# Side-chain substitutions in a minibinder against a Micrococcaceae amidohydrolase

The target is an amidohydrolase from Micrococcaceae, possibly just one domain of it, and the binder is a helical 67-residue miniprotein.

Target sequence: MIIQAGFDFQLIARPFIVPDGYLLPRLVVMGLDSEMQLDTIEVVSDEFAGTLEPFRDAILNAFDPKWTKYFAIAHAGIWCENSYDDPILVEARLLAEETEKQGVHMIGHFGIDETGYMSAMAHSYFDQYPSHKDLPRTMTHWVHSKIGVCG

Starting binder: MSEEVRELLKEVAELTEKIMPTKDPDFEYGYKSFIKEFDRMVKNPKTSDEDMVAFIEDFLRFAKRYA

This is the structural model for those sequences.
Amino acid sequence: MIIQAGFDFQLIARPFIVPDGYLLPRLVVMGLDSEMQLDTIEVVSDEFAGTLEPFRDAILNAFDPKWTKYFAIAHAGIWCENSYDDPILVEARLLAEETEKQGVHMIGHFGIDETGYMSAMAHSYFDQYPSHKDLPRTMTHWVHSKIGVCG
Amino acid sequence: MSEEVRELLKEVAELTEKIMPTKDPDFEYGYKSFIKEFDRMVKNPKTSDEDMVAFIEDFLRFAKRYA
């Protein structure tokens, strides 16, 4: 399957995170080759609890940088949207920096629940990821900003 | 709201009218997600017109496969 839109990732990840409408505490990695073909889908956690750091090595081991050139993550639940410094967003940026050293571009970070999804990669936030300007046009702006929903 | 955003939203409306009668559950989920995220983006003062255009164009790429 060739990924053509950021909206495709949520459809791919949703059955793993919200099977039959029931939210599970899962973290999913979706790896793509240089042609944007989906070649890896891995549930790297069944115990996701709102932080990425415990699963960093599992995420890095979910794909082979020789073949995988892009990846996205999706997990259960949302974060507080008002803060660039929300720990999960800081963790995601650090992960993206690490994978860039291997030539692998993080192009998506989604929180998923029963009602929909939330994306961590807004245009203003996305500009801080390395190489976003080299992404295929279909992927460069599907990530959007979000408003805090902690209430 | 920019003229470009308005034109893209017209295209969304036209495409959605053609697809919604098919009752495709994947399209319905994607459309529902689009509406929720659109509402969040419109309310966020940090959202640029460029962000909004890119977001809507991404949905149109998704939706056209169901037309």

The site on the target combines a helix carrying Phe7, Asp8, Gln10, Leu11 and Arg14, a strand running from Gly116 to Met118, and nearby loops. The binder meets it mainly with helices 2 and 3. Nothing here is measured: both the structures and the verdict on each substitution come from computation.

## Round 1: Lys36Arg

The binder's Lys36, in helix 2, hydrogen-bonds to the side chain and backbone of target Thr115. With arginine, predicted affinity is essentially unchanged. Arg36 keeps the charge but only grazes Thr115 and Gly116 as the binder repositions, so those bonds may be dispensable. Lysine stays.

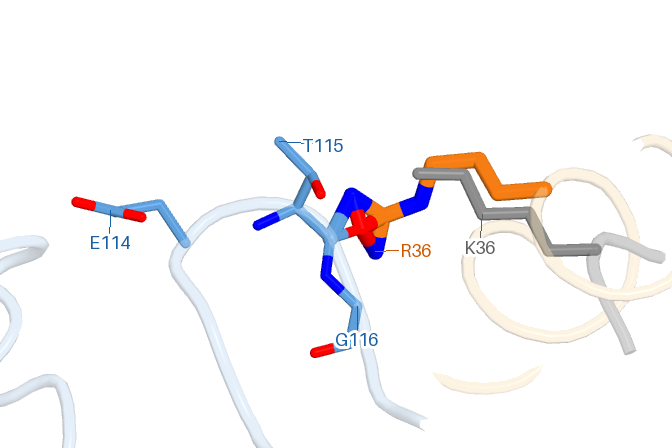
Lys36Arg near target Thr115 and Gly116, with the old side chain gray, the new one orange and target residues blue. Each close-up shows one of several predicted models, with close polar atoms joined by dashes; the discussion ignores those that don't recur across predictions.

## Round 2: Ala54Trp

Ala54, in binder helix 3, rests against target His141. Predicted affinity holds level, and alanine is retained. The much larger indole finds no additional partner, while binder Arg61 loses its hydrogen bond to the target's Thr138 backbone.

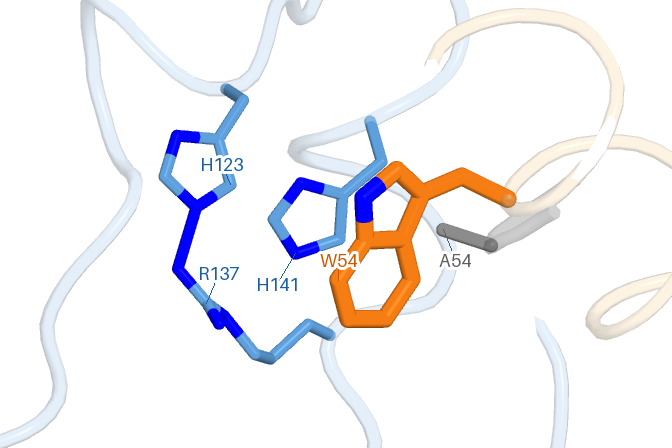
Ala54Trp with target His123, Arg137 and His141.

## Round 3: Gly30Met

Gly30, in binder helix 2, only brushes target Phe7 and Gln10. Methionine increases predicted affinity, making this the running best. Met30 sits against both residues, probably filling space that glycine leaves empty; it also suits a helix better.

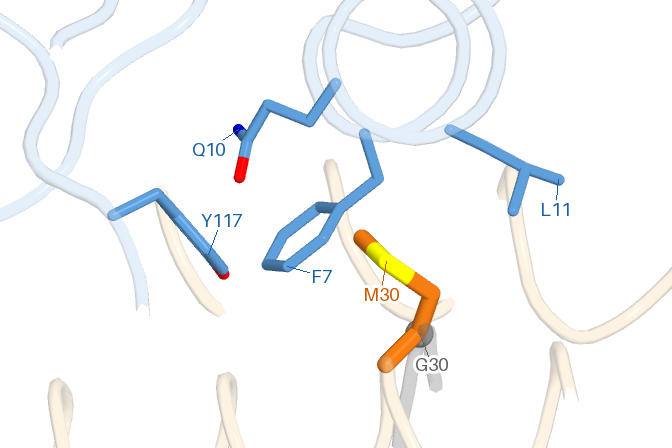
Gly30Met with target Phe7, Gln10, Leu11 and Tyr117.

## Round 4: Phe34Val

One turn further along, binder Phe34 lies against target Phe7. Predicted affinity decreases with valine, so phenylalanine remains. The variant cannot be placed reliably on the target, perhaps because a short, branched side chain cannot replace the ring's packing.

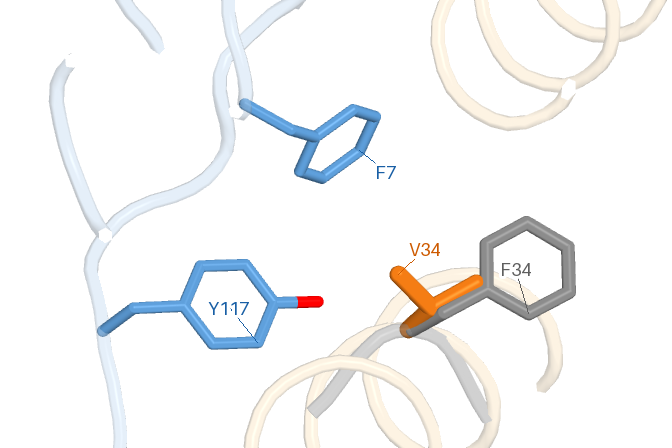
Phe34Val with target Phe7 and Tyr117.

## Round 5: Lys36Arg, Glu57Phe and Asp58Thr

Binder Lys36 bonds to the target's Thr115 backbone, and Glu57 in helix 3 has no stable partner. Its neighbor Asp58 contacts target Ala5 and Phe7 and hydrogen-bonds to the backbone of Gly6 and Phe7.

Predicted affinity decreases sharply, and the set is dropped. No dependable binding mode emerges. Aspartate suits the exposed backbone NH groups at the start of a helix, so its loss is a plausible cause, but it is not tested separately.

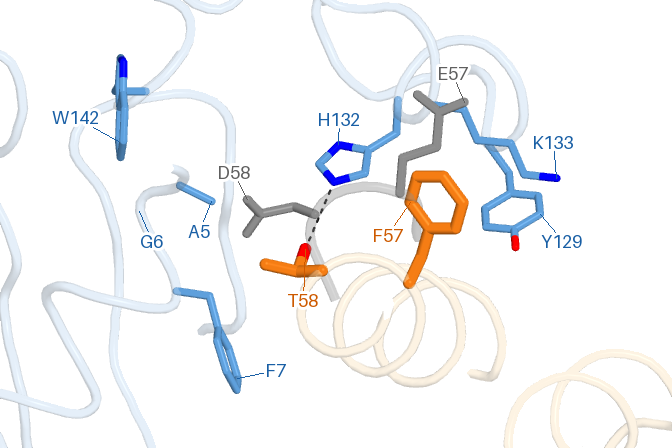
Asp58Thr and Glu57Phe, with target residues including Ala5, Gly6 and Phe7.

## Round 6: Ser33Leu

In the running best, Ser33 of helix 2 touches target Tyr117. The substitution increases predicted affinity and is carried forward. The binder resettles, with Leu33 reaching both Tyr117 and Arg14, and binder Phe62 meeting target Asp8. Leucine likely offers a better nonpolar surface for the tyrosine ring and the arginine's hydrocarbon stem.

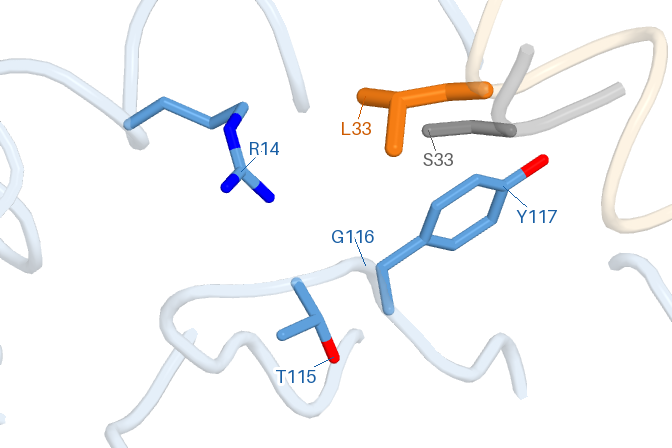
Ser33Leu with target Arg14, Thr115, Gly116 and Tyr117.

## Round 7: Glu37Phe

Binder Glu37, also in helix 2, leans on target Tyr117. A large decrease in predicted affinity follows, so glutamate stays. Phe37 does contact Gly116 and Tyr117, but the binder moves and Leu33 loses target Arg14. The ring may be accommodated at the expense of the surrounding fit.

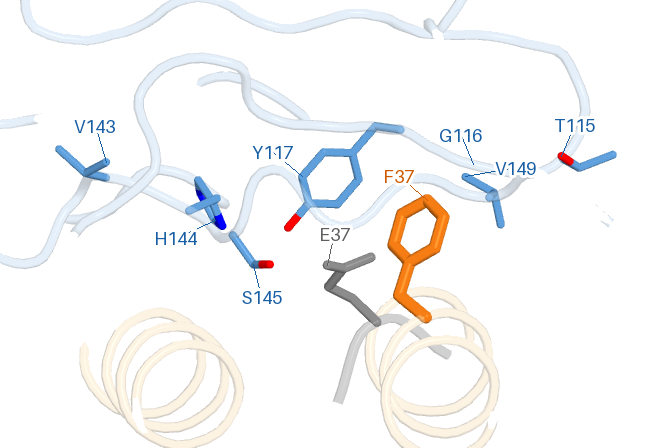
Glu37Phe, with target residues including Gly116, Tyr117 and Val143.

## Round 8: Phe55His

Phe55, in binder helix 3, contacts target Phe7 and Val143. Histidine makes no appreciable difference to predicted affinity and is not adopted here. In an altered orientation, His55 keeps Phe7 but gives up Val143, suggesting that a smaller, more polar ring is enough.

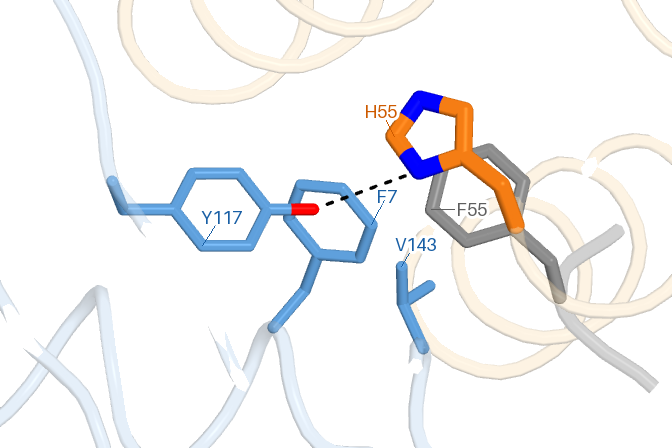
Phe55His with target Phe7, Tyr117 and Val143.

## Round 9: Arg65Lys

Near the end of helix 3, binder Arg65 forms a salt bridge with target Asp8 and hydrogen-bonds to Gln4 and the Ile2 backbone. Predicted affinity stays about the same, and arginine is kept. Lys65 preserves only the salt bridge, so the charge may matter more than the extra bonds.

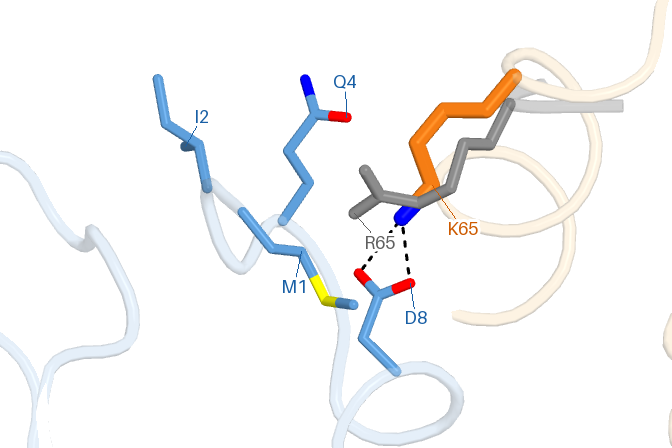
Arg65Lys with target Met1, Ile2, Gln4 and Asp8.

## Round 10: Glu37Leu, Phe55Tyr and Arg61Ser

Binder Glu37 touches target Tyr117, Phe55 touches Phe7 and Val143, and Arg61 in helix 3 touches Thr138. Together the substitutions decrease predicted affinity steeply, and none is kept. The modelled complex is too uncertain to read. A nonpolar residue at 37 echoes round 7, although either other change could be responsible.

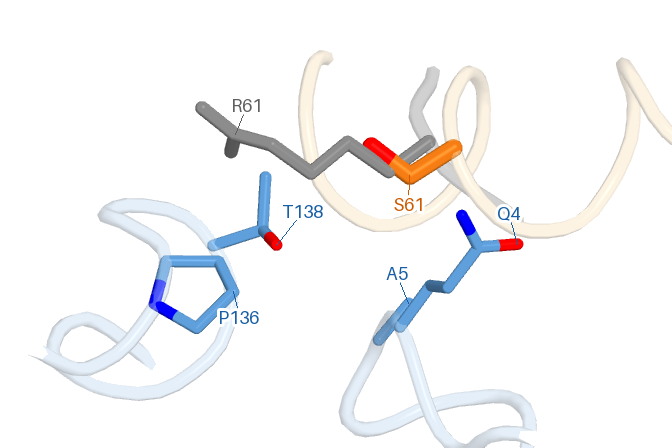
Arg61Ser with target Gln4, Ala5, Pro136 and Thr138.

## Round 11: Glu17Lys, Tyr29Glu and Met30Gln

Glu17, in binder helix 1, makes no lasting target contact. In helix 2, Tyr29 lies along target Arg14 and hydrogen-bonds to it, while Met30 covers Phe7, Gln10 and Leu11.

Predicted affinity decreases heavily, leaving the running best in place. There is no trustworthy structure to inspect. Polar glutamine may suit the largely nonpolar patch poorly, but the three effects cannot be separated.

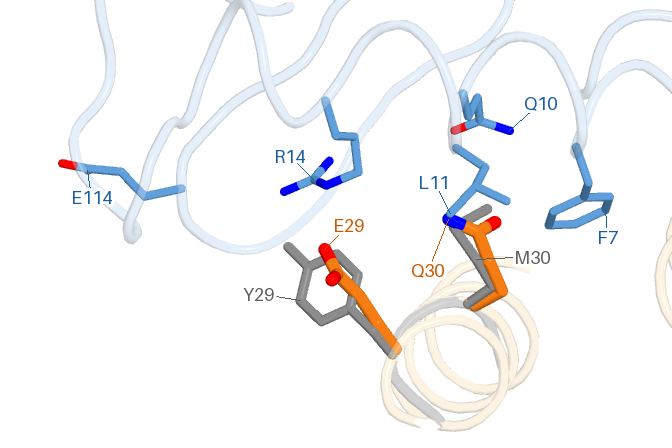
Met30Gln and Tyr29Glu laid onto the earlier design's pose, with target residues including Phe7, Gln10, Leu11 and Arg14.

## Round 12: Glu57Gln

Binder Glu57 has no consistent partner on the target. Removing its charge leaves predicted affinity much as it was, and the change is set aside. The binder moves, but Gln57 finds no partner either, as fits a position outside the interface.

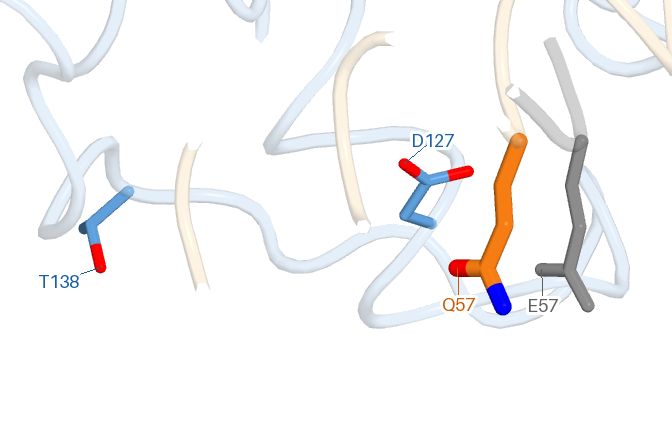
Glu57Gln with target Asp127 and Thr138.

## Round 13: Leu33Glu

Binder Leu33 spans target Arg14 and Tyr117. With glutamate, predicted affinity decreases greatly, so leucine stays. Although Arg14 might seem to invite an acid, Glu33 makes no stable contact. The binder is displaced, its Glu37 leaving Tyr117 and its Phe62 leaving Asp8. This spot appears to need nonpolar packing more than a complementary charge.

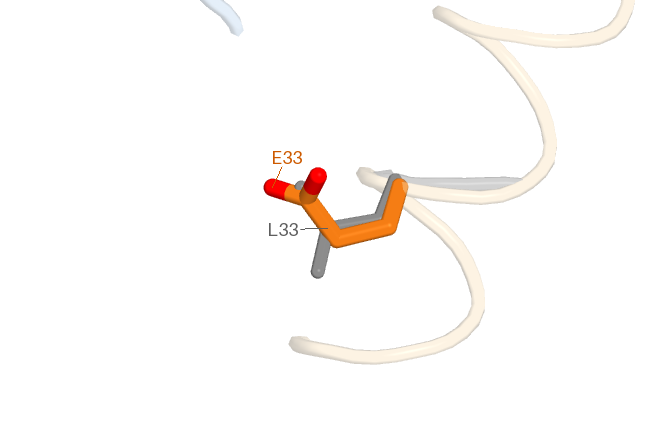
Leu33Glu, with the old binder laid onto the new pose and no target residue near enough to draw.

## Round 14: Leu33His, Asn44Leu and Arg61Ser

Binder Leu33 contacts target Arg14 and Tyr117, Asn44 in the loop after helix 2 contacts Ile147, and Arg61 contacts Thr138. This combination decreases predicted affinity and is discarded.

In the rearranged complex, His33 retains only Tyr117, Leu44 skims Glu81, and Ser61 skims Gln4 and Ala5. Binder Glu37 also loses Tyr117. Packing thins at every substituted position, so no single one can be blamed.

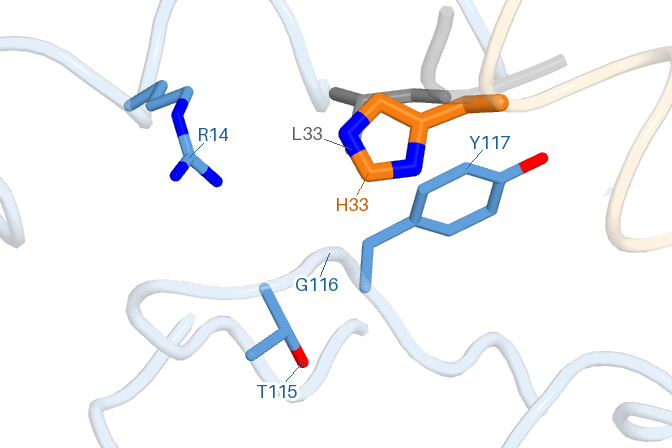
Leu33His with target Arg14, Thr115, Gly116 and Tyr117.

## Round 15: Asn44His, Phe59Ile and Tyr66Leu

Binder Asn44 sits against target Ile147. In helix 3, Phe59 meets target Phe7, and Tyr66 lightly touches Leu11. The result is a large decrease in predicted affinity, and the running best stands. The variant has no well-defined position on the target. Losing a ring beside Phe7 recalls round 4, but that remains only one possible explanation.

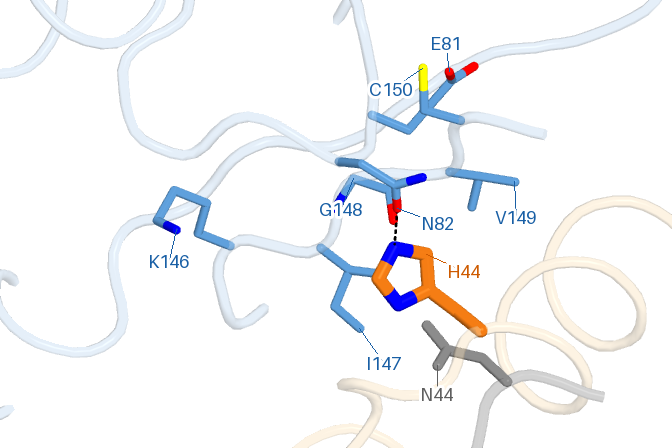
Asn44His, with target residues including Glu81, Asn82 and Ile147.

## Round 16: Tyr29Glu, Thr47Ala and Phe55His

Binder Tyr29 contacts and hydrogen-bonds to target Arg14, loop residue Thr47 has no steady partner, and Phe55 touches Phe7 and Val143. Predicted affinity increases, and all three substitutions enter the running best.

The binder adjusts its position, and Glu29 forms a salt bridge with Arg14. His55 keeps Phe7, while Ala47 still lacks a partner. The salt bridge is an attractive explanation, since Phe55His alone is neutral, but Tyr29Glu is never isolated. Its presence in round 11 as well shows how little a combined result says about one member.

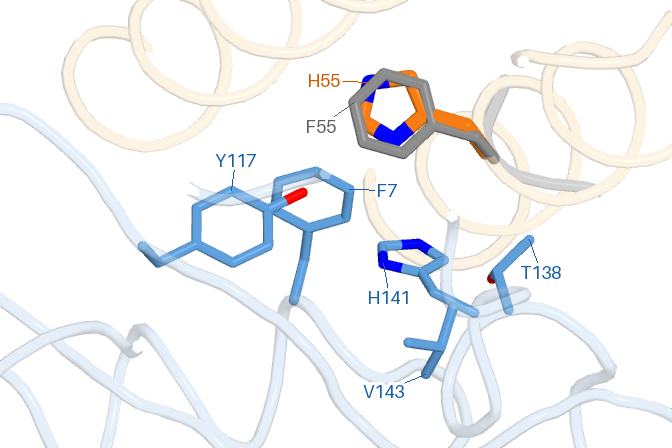
Phe55His, with target residues including Phe7, Tyr117 and Val143.

## Round 17: Glu37Asn

Binder Glu37 rests on target Tyr117. Asparagine increases predicted affinity and is kept. Asn37 maintains the packing and hydrogen-bonds to both the backbone and side chain of Tyr117. Nearby, binder Arg40 gains a salt bridge with target Glu81, Asn44 bonds to Asn82, and Lys46 settles against Asn82.

A short amide that can donate and accept hydrogen bonds probably suits this strand better than glutamate, phenylalanine or leucine.

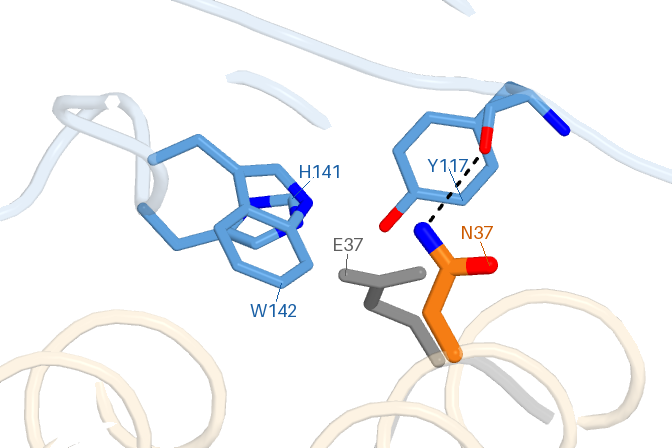
Glu37Asn with target Tyr117, His141 and Trp142.

## What the predictions favor

The best design overall comes from round 17 and carries Tyr29Glu, Gly30Met, Ser33Leu, Glu37Asn, Thr47Ala and Phe55His. Its predicted affinity is far higher than that of the starting binder, and its interface is modelled with confidence.

Final binder: MSEEVRELLKEVAELTEKIMPTKDPDFEEMYKLFIKNFDRMVKNPKASDEDMVAHIEDFLRFAKRYA

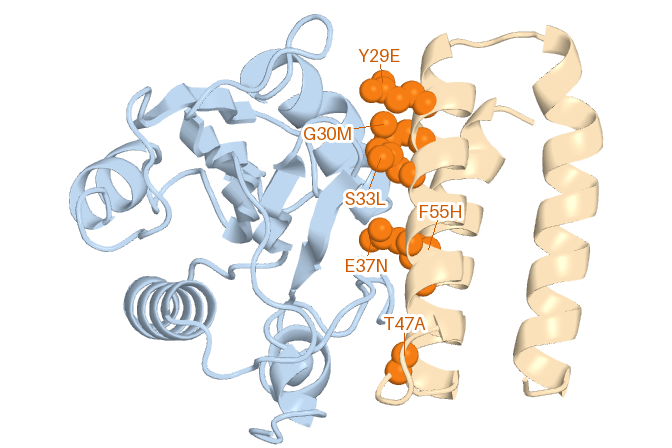
The final complex, with the target pale blue, the binder pale orange and side chains that differ from the start as orange spheres.

The predictions favor enclosing target Phe7 with binder Met30, the rings of Phe34, Phe59 and Phe62, and either histidine or phenylalanine at 55. Position 33 does best with nonpolar leucine against target Arg14 and Tyr117, and position 37 with a small amide that bonds to Tyr117.

Around that center, the favored design pairs binder Glu29 with target Arg14, Arg40 with Glu81, and a positive residue at 65 with Asp8, while Asp58 binds the Gly6 and Phe7 backbone. Support for these comes mostly from modelled contacts and combined changes. Binder positions 36, 54 and 57 tolerate the single substitutions tried, without benefit.

The clearest things to avoid are valine at 34, an acid at 33 and a bulky aromatic at 37. Replacing Met30, Asp58 or Phe59 also looks risky, though that evidence comes only from combinations.